Interviewer: The target is a phage tail protein from Nitrosomonadales, possibly a single domain of it: MLTDLVLARITSQVSGLGSTGIAANLAAIKRGTTKFPAVFVVPKNRRGTGNRYMTGVVAQKREVRIQIVMAVRNISGVTGSKAITDIEQLYDLIDGALFGYCPSADHDPMMLESGQMIELRDGECWWVDEYVTAFDRRV

The starting design is an 88-residue minibinder: MSVKEILEKMKKKLEKMLEMDPEELASEEVLKEFYQIYNDYKIVIRRNYKELPDEEIREAFREVRRLLRRIMFKLQIYYKEKKEEEER

Predicted complex (target, then binder):
């Protein structure tokens, strides 16, 4: 599974993580987060036109998307500012692990599609990045 | 122009934007330029992704992305704070 490969890559390349895992949604991630910083991989459904072949067989490049949900907690210093620095460091470490990485011989290099803050409150920052790769069958 | 030269030009423009106050950064003129750079970056990376195994090229892309992400984050915080003021 792509999510397993991505999580293994993250945990091998990024040290100092607390809670990690694969989760279906944010609620499950929050239940599974007992130690910060936290990093979870969330599978995301494909969107696109790759399923519109006249033969009924999908024969083209399939984009596969995943989300990386990240959380930090830092209540020291000025309210919120340390968590901002910490989440920026965390999402940059994740980028270093995933950007340009091929999860398998059949996958394109992973690319960051988007990223945004989910929540910033009480010294806690939650962030989501969406990464995309493409899967081709070998000829 | 080489990929590194293109990225260096983007980097310089973004560094100037990052030094702006959030209110100026959120202005129509600056945002238009920012999103043009953001879209251009996406095109450049898509056209050059095969060179990403080269560490120097990869790091040049990451440097520009850090700046793009810092600016987006700064804007997100600014808009969050403005919304909270209006709802008070």
């Amino acid at each position: 599974m792509l999510t397993d490969l991505v999580l293994a890559r993250i945990t091998s390349q990024v040290s100092g993580l607390g809670s990690t895992g694969i989760a279906a949604n944010l609620a499950a991630i929050k239940r599974g987060t007992t130690k910060f910083p936290a990093v979870f991989v969330v599978p995301k459904n494909r969107r696109g036109t790759g399923n519109r072949y006249m033969t009924g067989v999908v024969a083209q490049k399939r984009e596969v998307r995943i989300q990386i949900v990240m959380a930090v907690r830092n209540i020291s210093g000025v309210t919120g500012s340390k968590a901002i620095t910490d989440i920026e460091q965390l999402y940059d470490l994740i980028d270093g692990a995933l950007f340009g990485y091929c999860p398998s011989a059949d996958h394109d290099p992973m690319m960051l599609e988007s990223g945004q803050m989910i929540e910033l409150r009480d010294g806690e920052c939650w962030w989501v990045d969406e990464y995309v790769t493409a899967f081709d069958r070998r000829v | 122009m080489s990929v590194k030269e293109i990225l260096e030009k983007m980097k310089k423009k973004l560094e100037k934007m990052l030094e702006m106050d959030p209110e100026e950064l959120a202005s129509e003129e600056v945002l238009k330029e920012f999103y043009q750079i953001y879209n251009d970056y996406k095109i450049v990376i898509r056209r050059n992704y095969k060179e990403l195994p080269d560490e120097e090229i990869r790091e040049a892309f990451r440097e520009v992305r850090r700046l793009l992400r810092r600016i987006m984050f700064k804007l997100q915080i600014y808009y969050k704070e403005k919304k909270e003021e209006e709802e008070r």

How does it sit?

Designer: Binder helix 4 makes most of the contacts. Its arginines R62, R65, R66 and R69 face the target's acidic D92, D95 and D129, while its F73 rests among target I84, I87, E88, M117 and W127. Helix 3 lies against target F99, P109 and M111. All structures and changes in binding here are computed, not measured.

Interviewer: The first trial is R66Y. What happens?

Designer: It underperforms badly in silico. Tyrosine still touches target D92 but cannot form arginine's salt bridge, and binder R62 loses its bonds to D92 too. That aspartate seems to need positive partners.

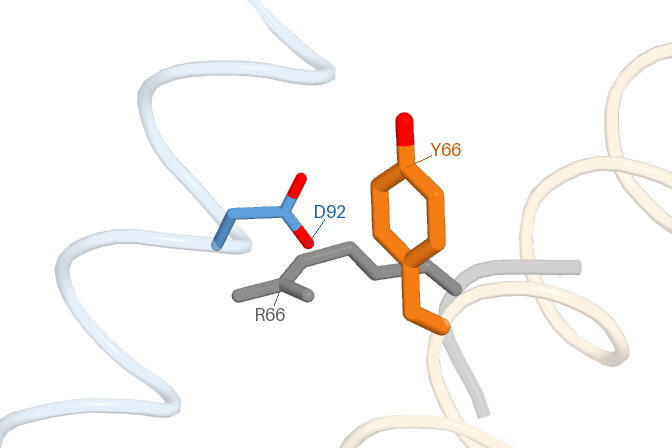
R66Y beside target D92, with the old side chain gray, the new one orange and target residues blue. Only one of the repeated predictions is pictured each time, with dashes for its possible hydrogen bonds; the text follows the consensus of the predictions, so the two can differ.

Interviewer: What about R65W/F73S?

Designer: The pair is predicted to diminish binding sharply. Binder R65 paired with target D95, and F73 filled a largely hydrophobic patch. The variant has no reliable placement, so neither replacement can be singled out.

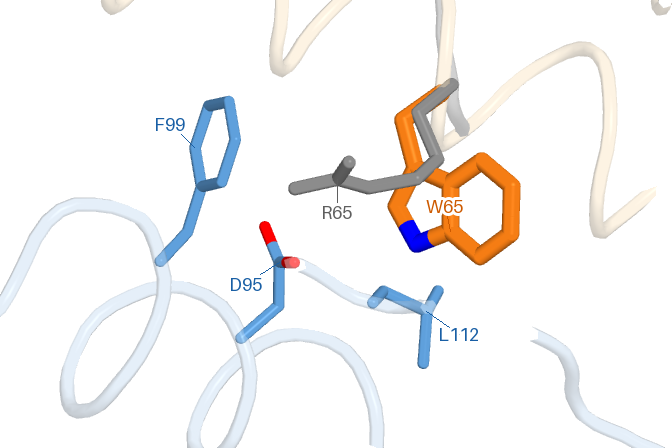
R65W, laid onto the earlier pose, with target D95, F99 and L112.

Interviewer: And F73L alone?

Designer: It is computed to be unfavorable. Leucine keeps target E88 and W127 but loses I84, I87 and M117. It is hydrophobic, yet probably too small to span the patch.

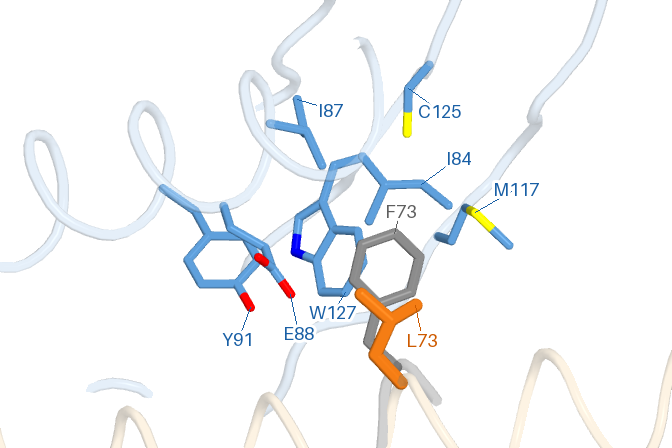
F73L among target I84, I87, E88, M117 and W127.

Interviewer: How does R66H/R69M fare?

Designer: It underperforms by a wide margin in silico, with no dependable pose. The arginines formed salt bridges to target D92 and D129, respectively. Mostly neutral histidine and uncharged methionine are plausibly poor substitutes.

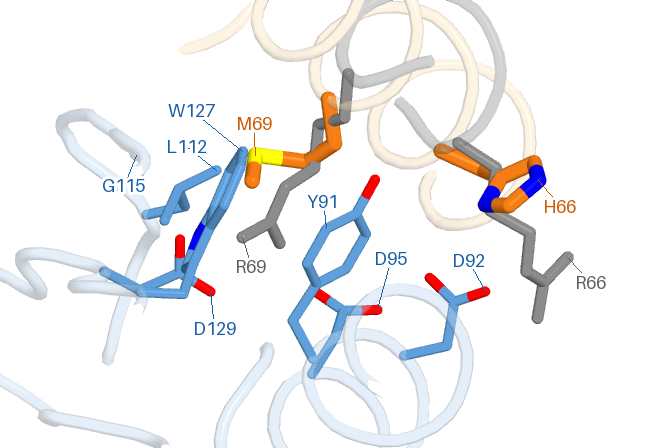
R66H/R69M near target Y91, D92 and D129.

Interviewer: What does K42D/R70I do?

Designer: It is computed to be strongly unfavorable, and its position on the target is uncertain. Binder K42 had no lasting contact and R70 only grazed target E88 and Y91, so contacts explain little. Losing positive charge near an acidic surface may matter.

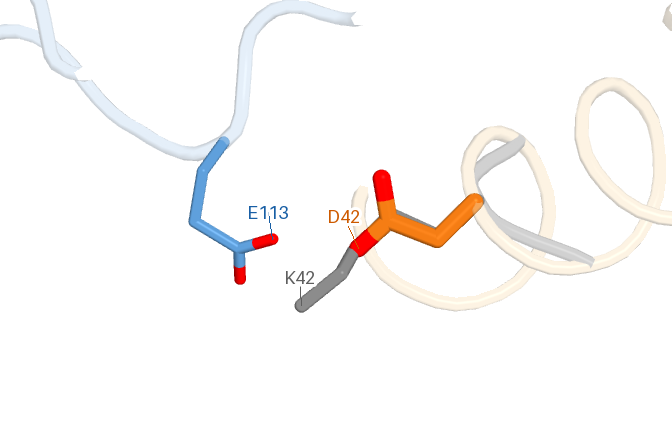
K42D, superimposed on the earlier pose, with target E113.

Interviewer: And F73N?

Designer: A large drop in binding is predicted. Asparagine hydrogen-bonds to target E88 and Y91 and still touches W127, but gives up I84, I87 and M117. Polar bonds apparently cannot make up for the ring's packing.

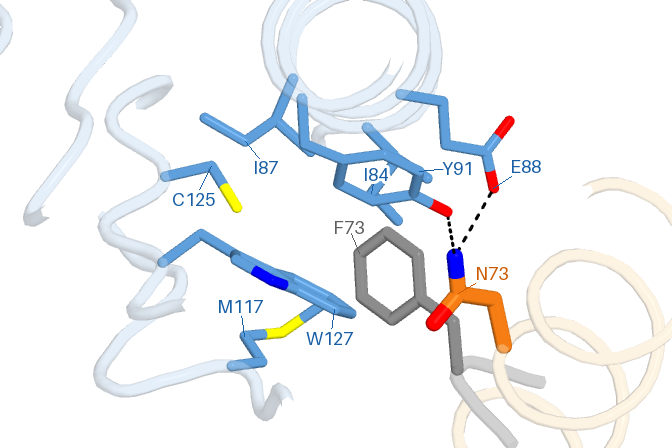
F73N with target I84, E88, Y91, M117 and W127.

Interviewer: What comes of R70L/I77V?

Designer: It underperforms severely in silico, without a trustworthy pose. Valine shortens binder I77, which lay against target I84, and leucine removes a charge at the interface's edge. Either could be responsible.

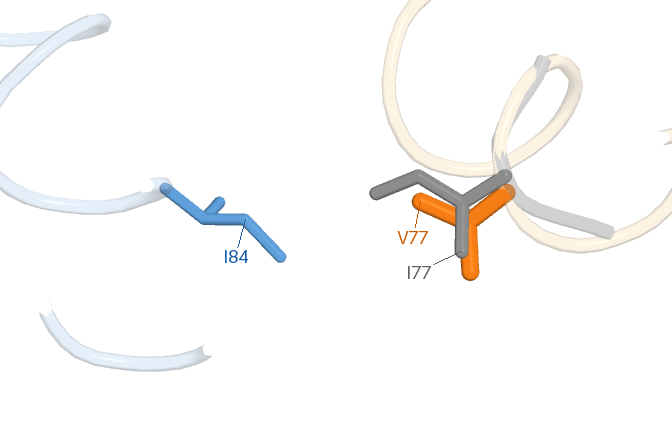
I77V, overlaid on the earlier pose, with target I84.

Interviewer: How about R58I/R62F?

Designer: It is predicted to diminish binding. Binder position 58 lets go of target F99. Phenylalanine at 62 lies against target D95, G96 and F99, but arginine's salt bridges to D92 and D95 are gone. New bridges from binder R69 and R70 apparently do not compensate.

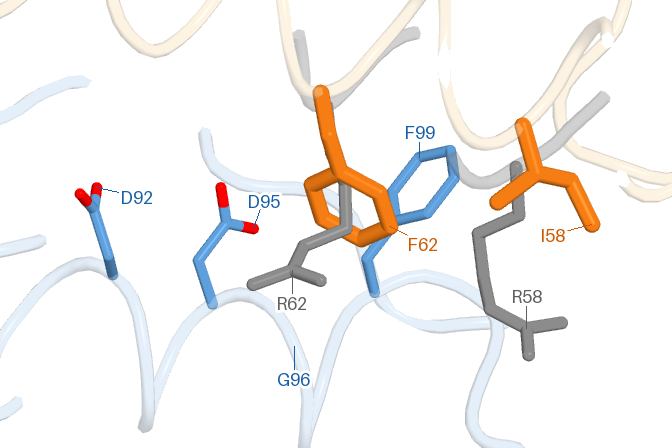
R58I/R62F with target D92, D95, G96 and F99.

Interviewer: What happens with Q76G?

Designer: It is computed to be highly unfavorable. Glutamine touched target Q116 and M117 and hydrogen-bonded to the M117 backbone. Glycine keeps none of that, and its flexibility may also weaken helix 4.

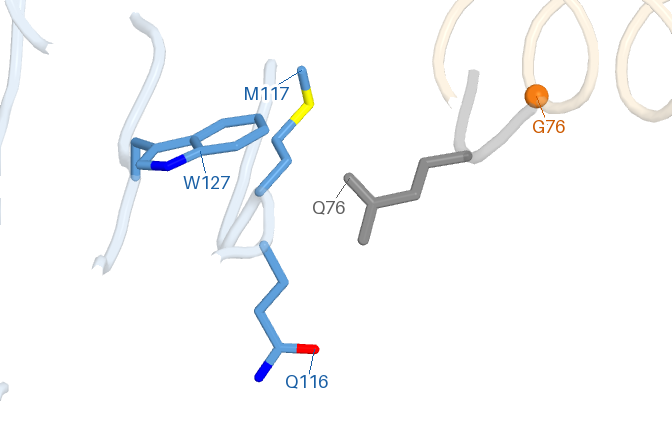
Q76G near target Q116, M117 and W127.

Interviewer: And R58V/R62V?

Designer: That variant underperforms heavily in silico. Both valines touch target F99, but binder R62's bonds to target D92 and D95 disappear. Their loss may be the cost, though valine is also a poor helix former.

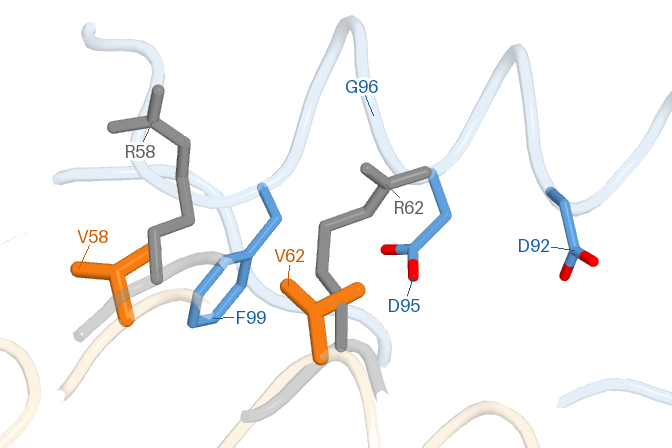
R58V/R62V with target D92, D95 and F99.

Interviewer: What does Y49K do?

Designer: It is predicted to boost binding and becomes the best design so far. On helix 3, tyrosine touched target P109 and M111, whereas lysine touches only M111. The contacts do not explain the gain, though extra positive charge might suit this acidic target.

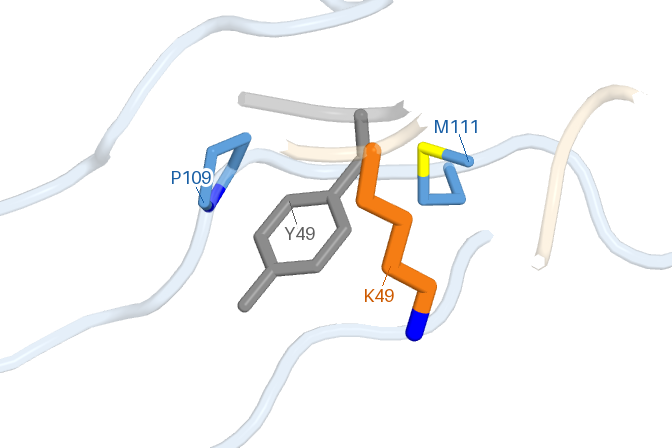
Y49K beside target P109 and M111.

Interviewer: With that carried forward, what about R65Y?

Designer: Predicted binding diminishes steeply. Tyrosine keeps target L112 but loses F99 and the salt bridge to D95. Arginine probably fits because it offers both a long stem for packing and a charged tip.

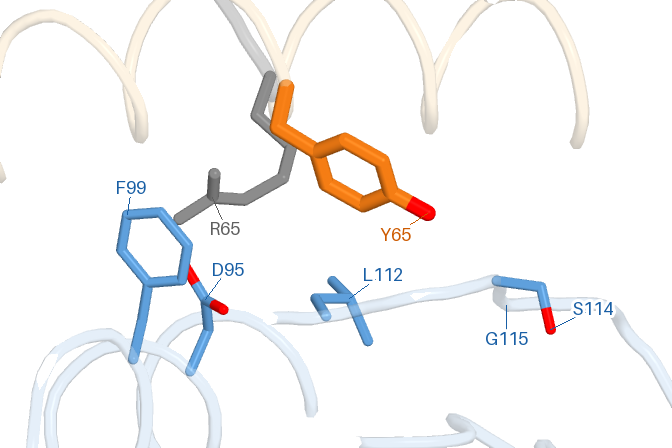
R65Y with target D95, F99 and L112.

Interviewer: And F73V/Q76M?

Designer: The combination is computed to be very unfavorable. Valine retains only target W127. Methionine touches target Q116 and W127, but the hydrogen bond to the M117 backbone is lost. Both changes could contribute.

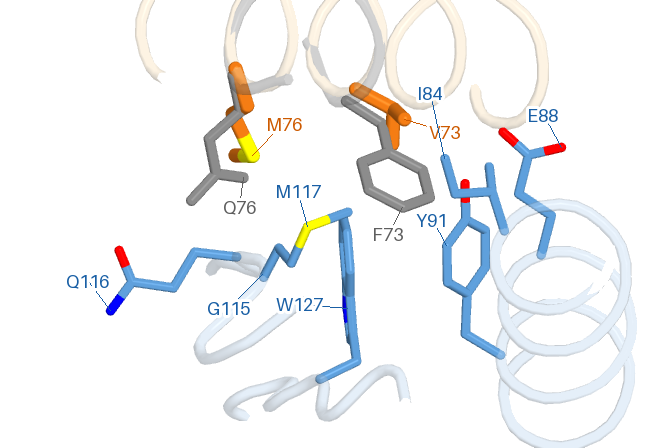
F73V/Q76M with target I84, Q116, M117 and W127.

Interviewer: How does K49N compare?

Designer: Predicted binding is essentially unchanged, so K49 stays. Asparagine has no persistent contact, which suggests that lysine's touch on target M111 is dispensable. It also argues against charge as the reason for the earlier gain.

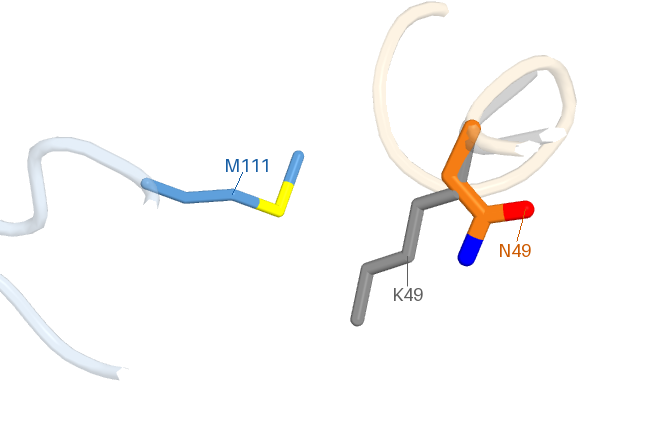
K49N near target M111.

Interviewer: What about K49Y/I77R?

Designer: It underperforms markedly in silico and has no convincing pose. It restores the less favored tyrosine and puts a charge where binder I77 met target I84 and L120. Arginine may be ill suited to that hydrophobic spot, but the trial does not isolate it.

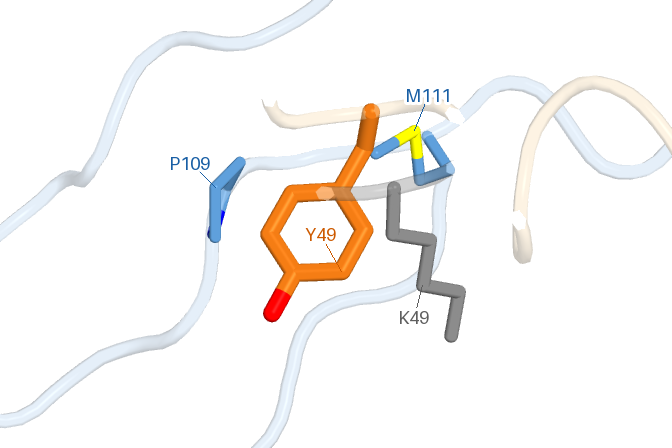
K49Y with target P109 and M111.

Interviewer: And I45L/Y79R?

Designer: It outperforms the best design so far in silico and takes its place. Leucine keeps target F99 and releases M111, while binder position 79 has no stable contact before or after. Binder R69 gains a salt bridge to target D95, and binder R58, F61 and R62 leave F99. Those same shifts came with K49N without benefit, so the gain is unexplained, and neither replacement can take the credit alone.

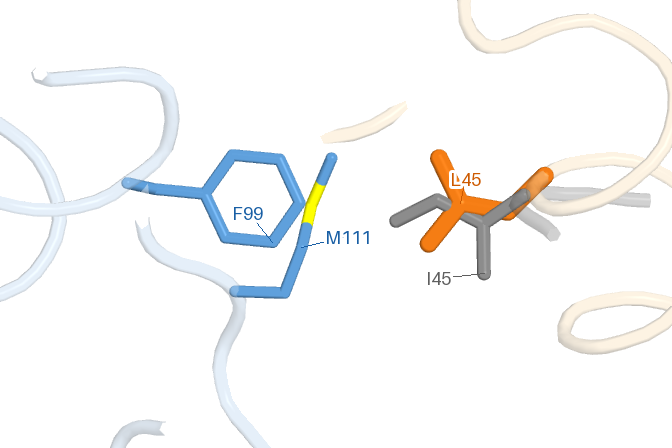
I45L with target F99 and M111.

Interviewer: On that background, what does R62M do?

Designer: It is computed to be unfavorable. Methionine rests on target D95, G96 and F99 but loses the salt bridges to D92 and D95 and the hydrogen bond to the D92 backbone. Binder R66 loses its bridge too. This single replacement suggests that packing cannot stand in for arginine's polar bonds.

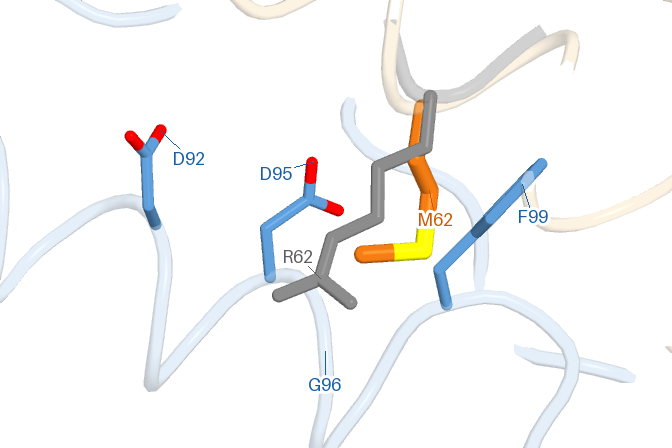
R62M with target D92, D95, G96 and F99.

Interviewer: And F73L in this design?

Designer: Again it is predicted to diminish binding. Leucine reaches target I84 this time, along with E88 and W127, but still misses I87 and M117. The larger ring seems to fit better in both backgrounds.

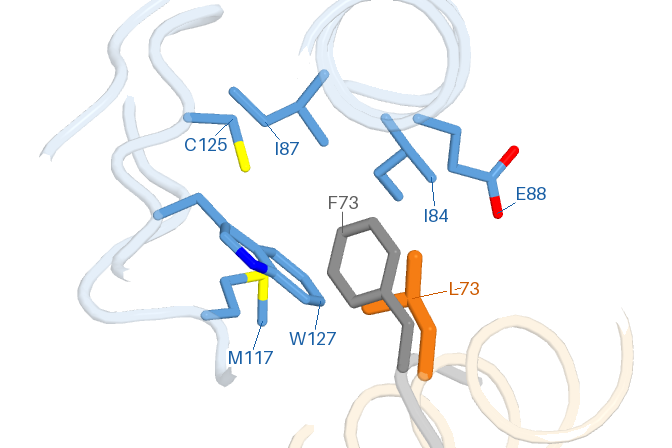
F73L with target I84, I87, E88, M117 and W127.

Interviewer: What about L52M?

Designer: It is computed to be about neutral, so L52 remains. This helix 3 side chain trades target M111 for F99, apparently an even exchange of hydrophobic contacts.

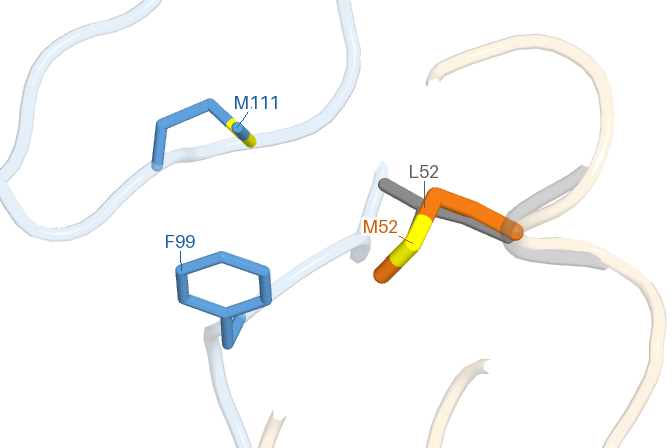
L52M with target F99 and M111.

Interviewer: Which design is best overall?

Designer: The one carrying I45L/Y49K/Y79R. It far outperforms the starting design in silico, and its interface is predicted with confidence.

Its sequence is: MSVKEILEKMKKKLEKMLEMDPEELASEEVLKEFYQIYNDYKIVLRRNKKELPDEEIREAFREVRRLLRRIMFKLQIYRKEKKEEEER

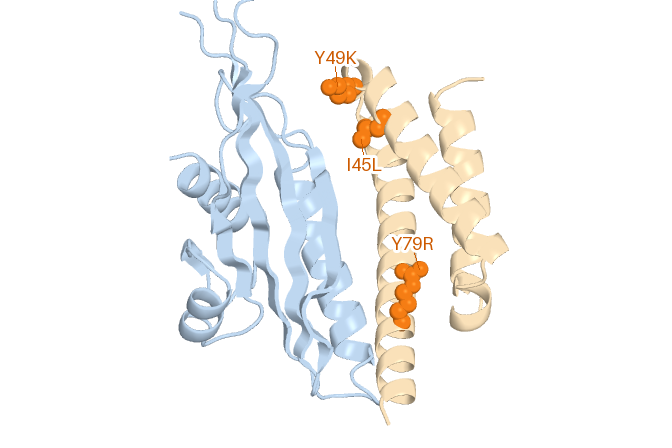
The final complex, with the target pale blue, the binder pale orange and the side chains that differ from the start as orange spheres.

Interviewer: So what does this target want from a binder?

Designer: The predictions favor a helix with arginines at 62, 65, 66 and 69, facing target D92, D95 and D129. Single replacements support the first three, while R69 was changed only in a pair. Further along, they favor phenylalanine at 73 to cover the patch around target I87, M117 and W127, and glutamine at 76 to bond with the M117 backbone. Isoleucine at 77 suits target I84 and L120, though that evidence also comes from pairs.

Helix 3 looks more tolerant, with lysine or asparagine at 49, leucine or methionine at 52, and leucine at 45 favored together with arginine at 79. The changes to avoid, by these predictions, are trading the interface arginines for uncharged side chains, making 73 smaller or polar, putting glycine at 76 and returning tyrosine to 49.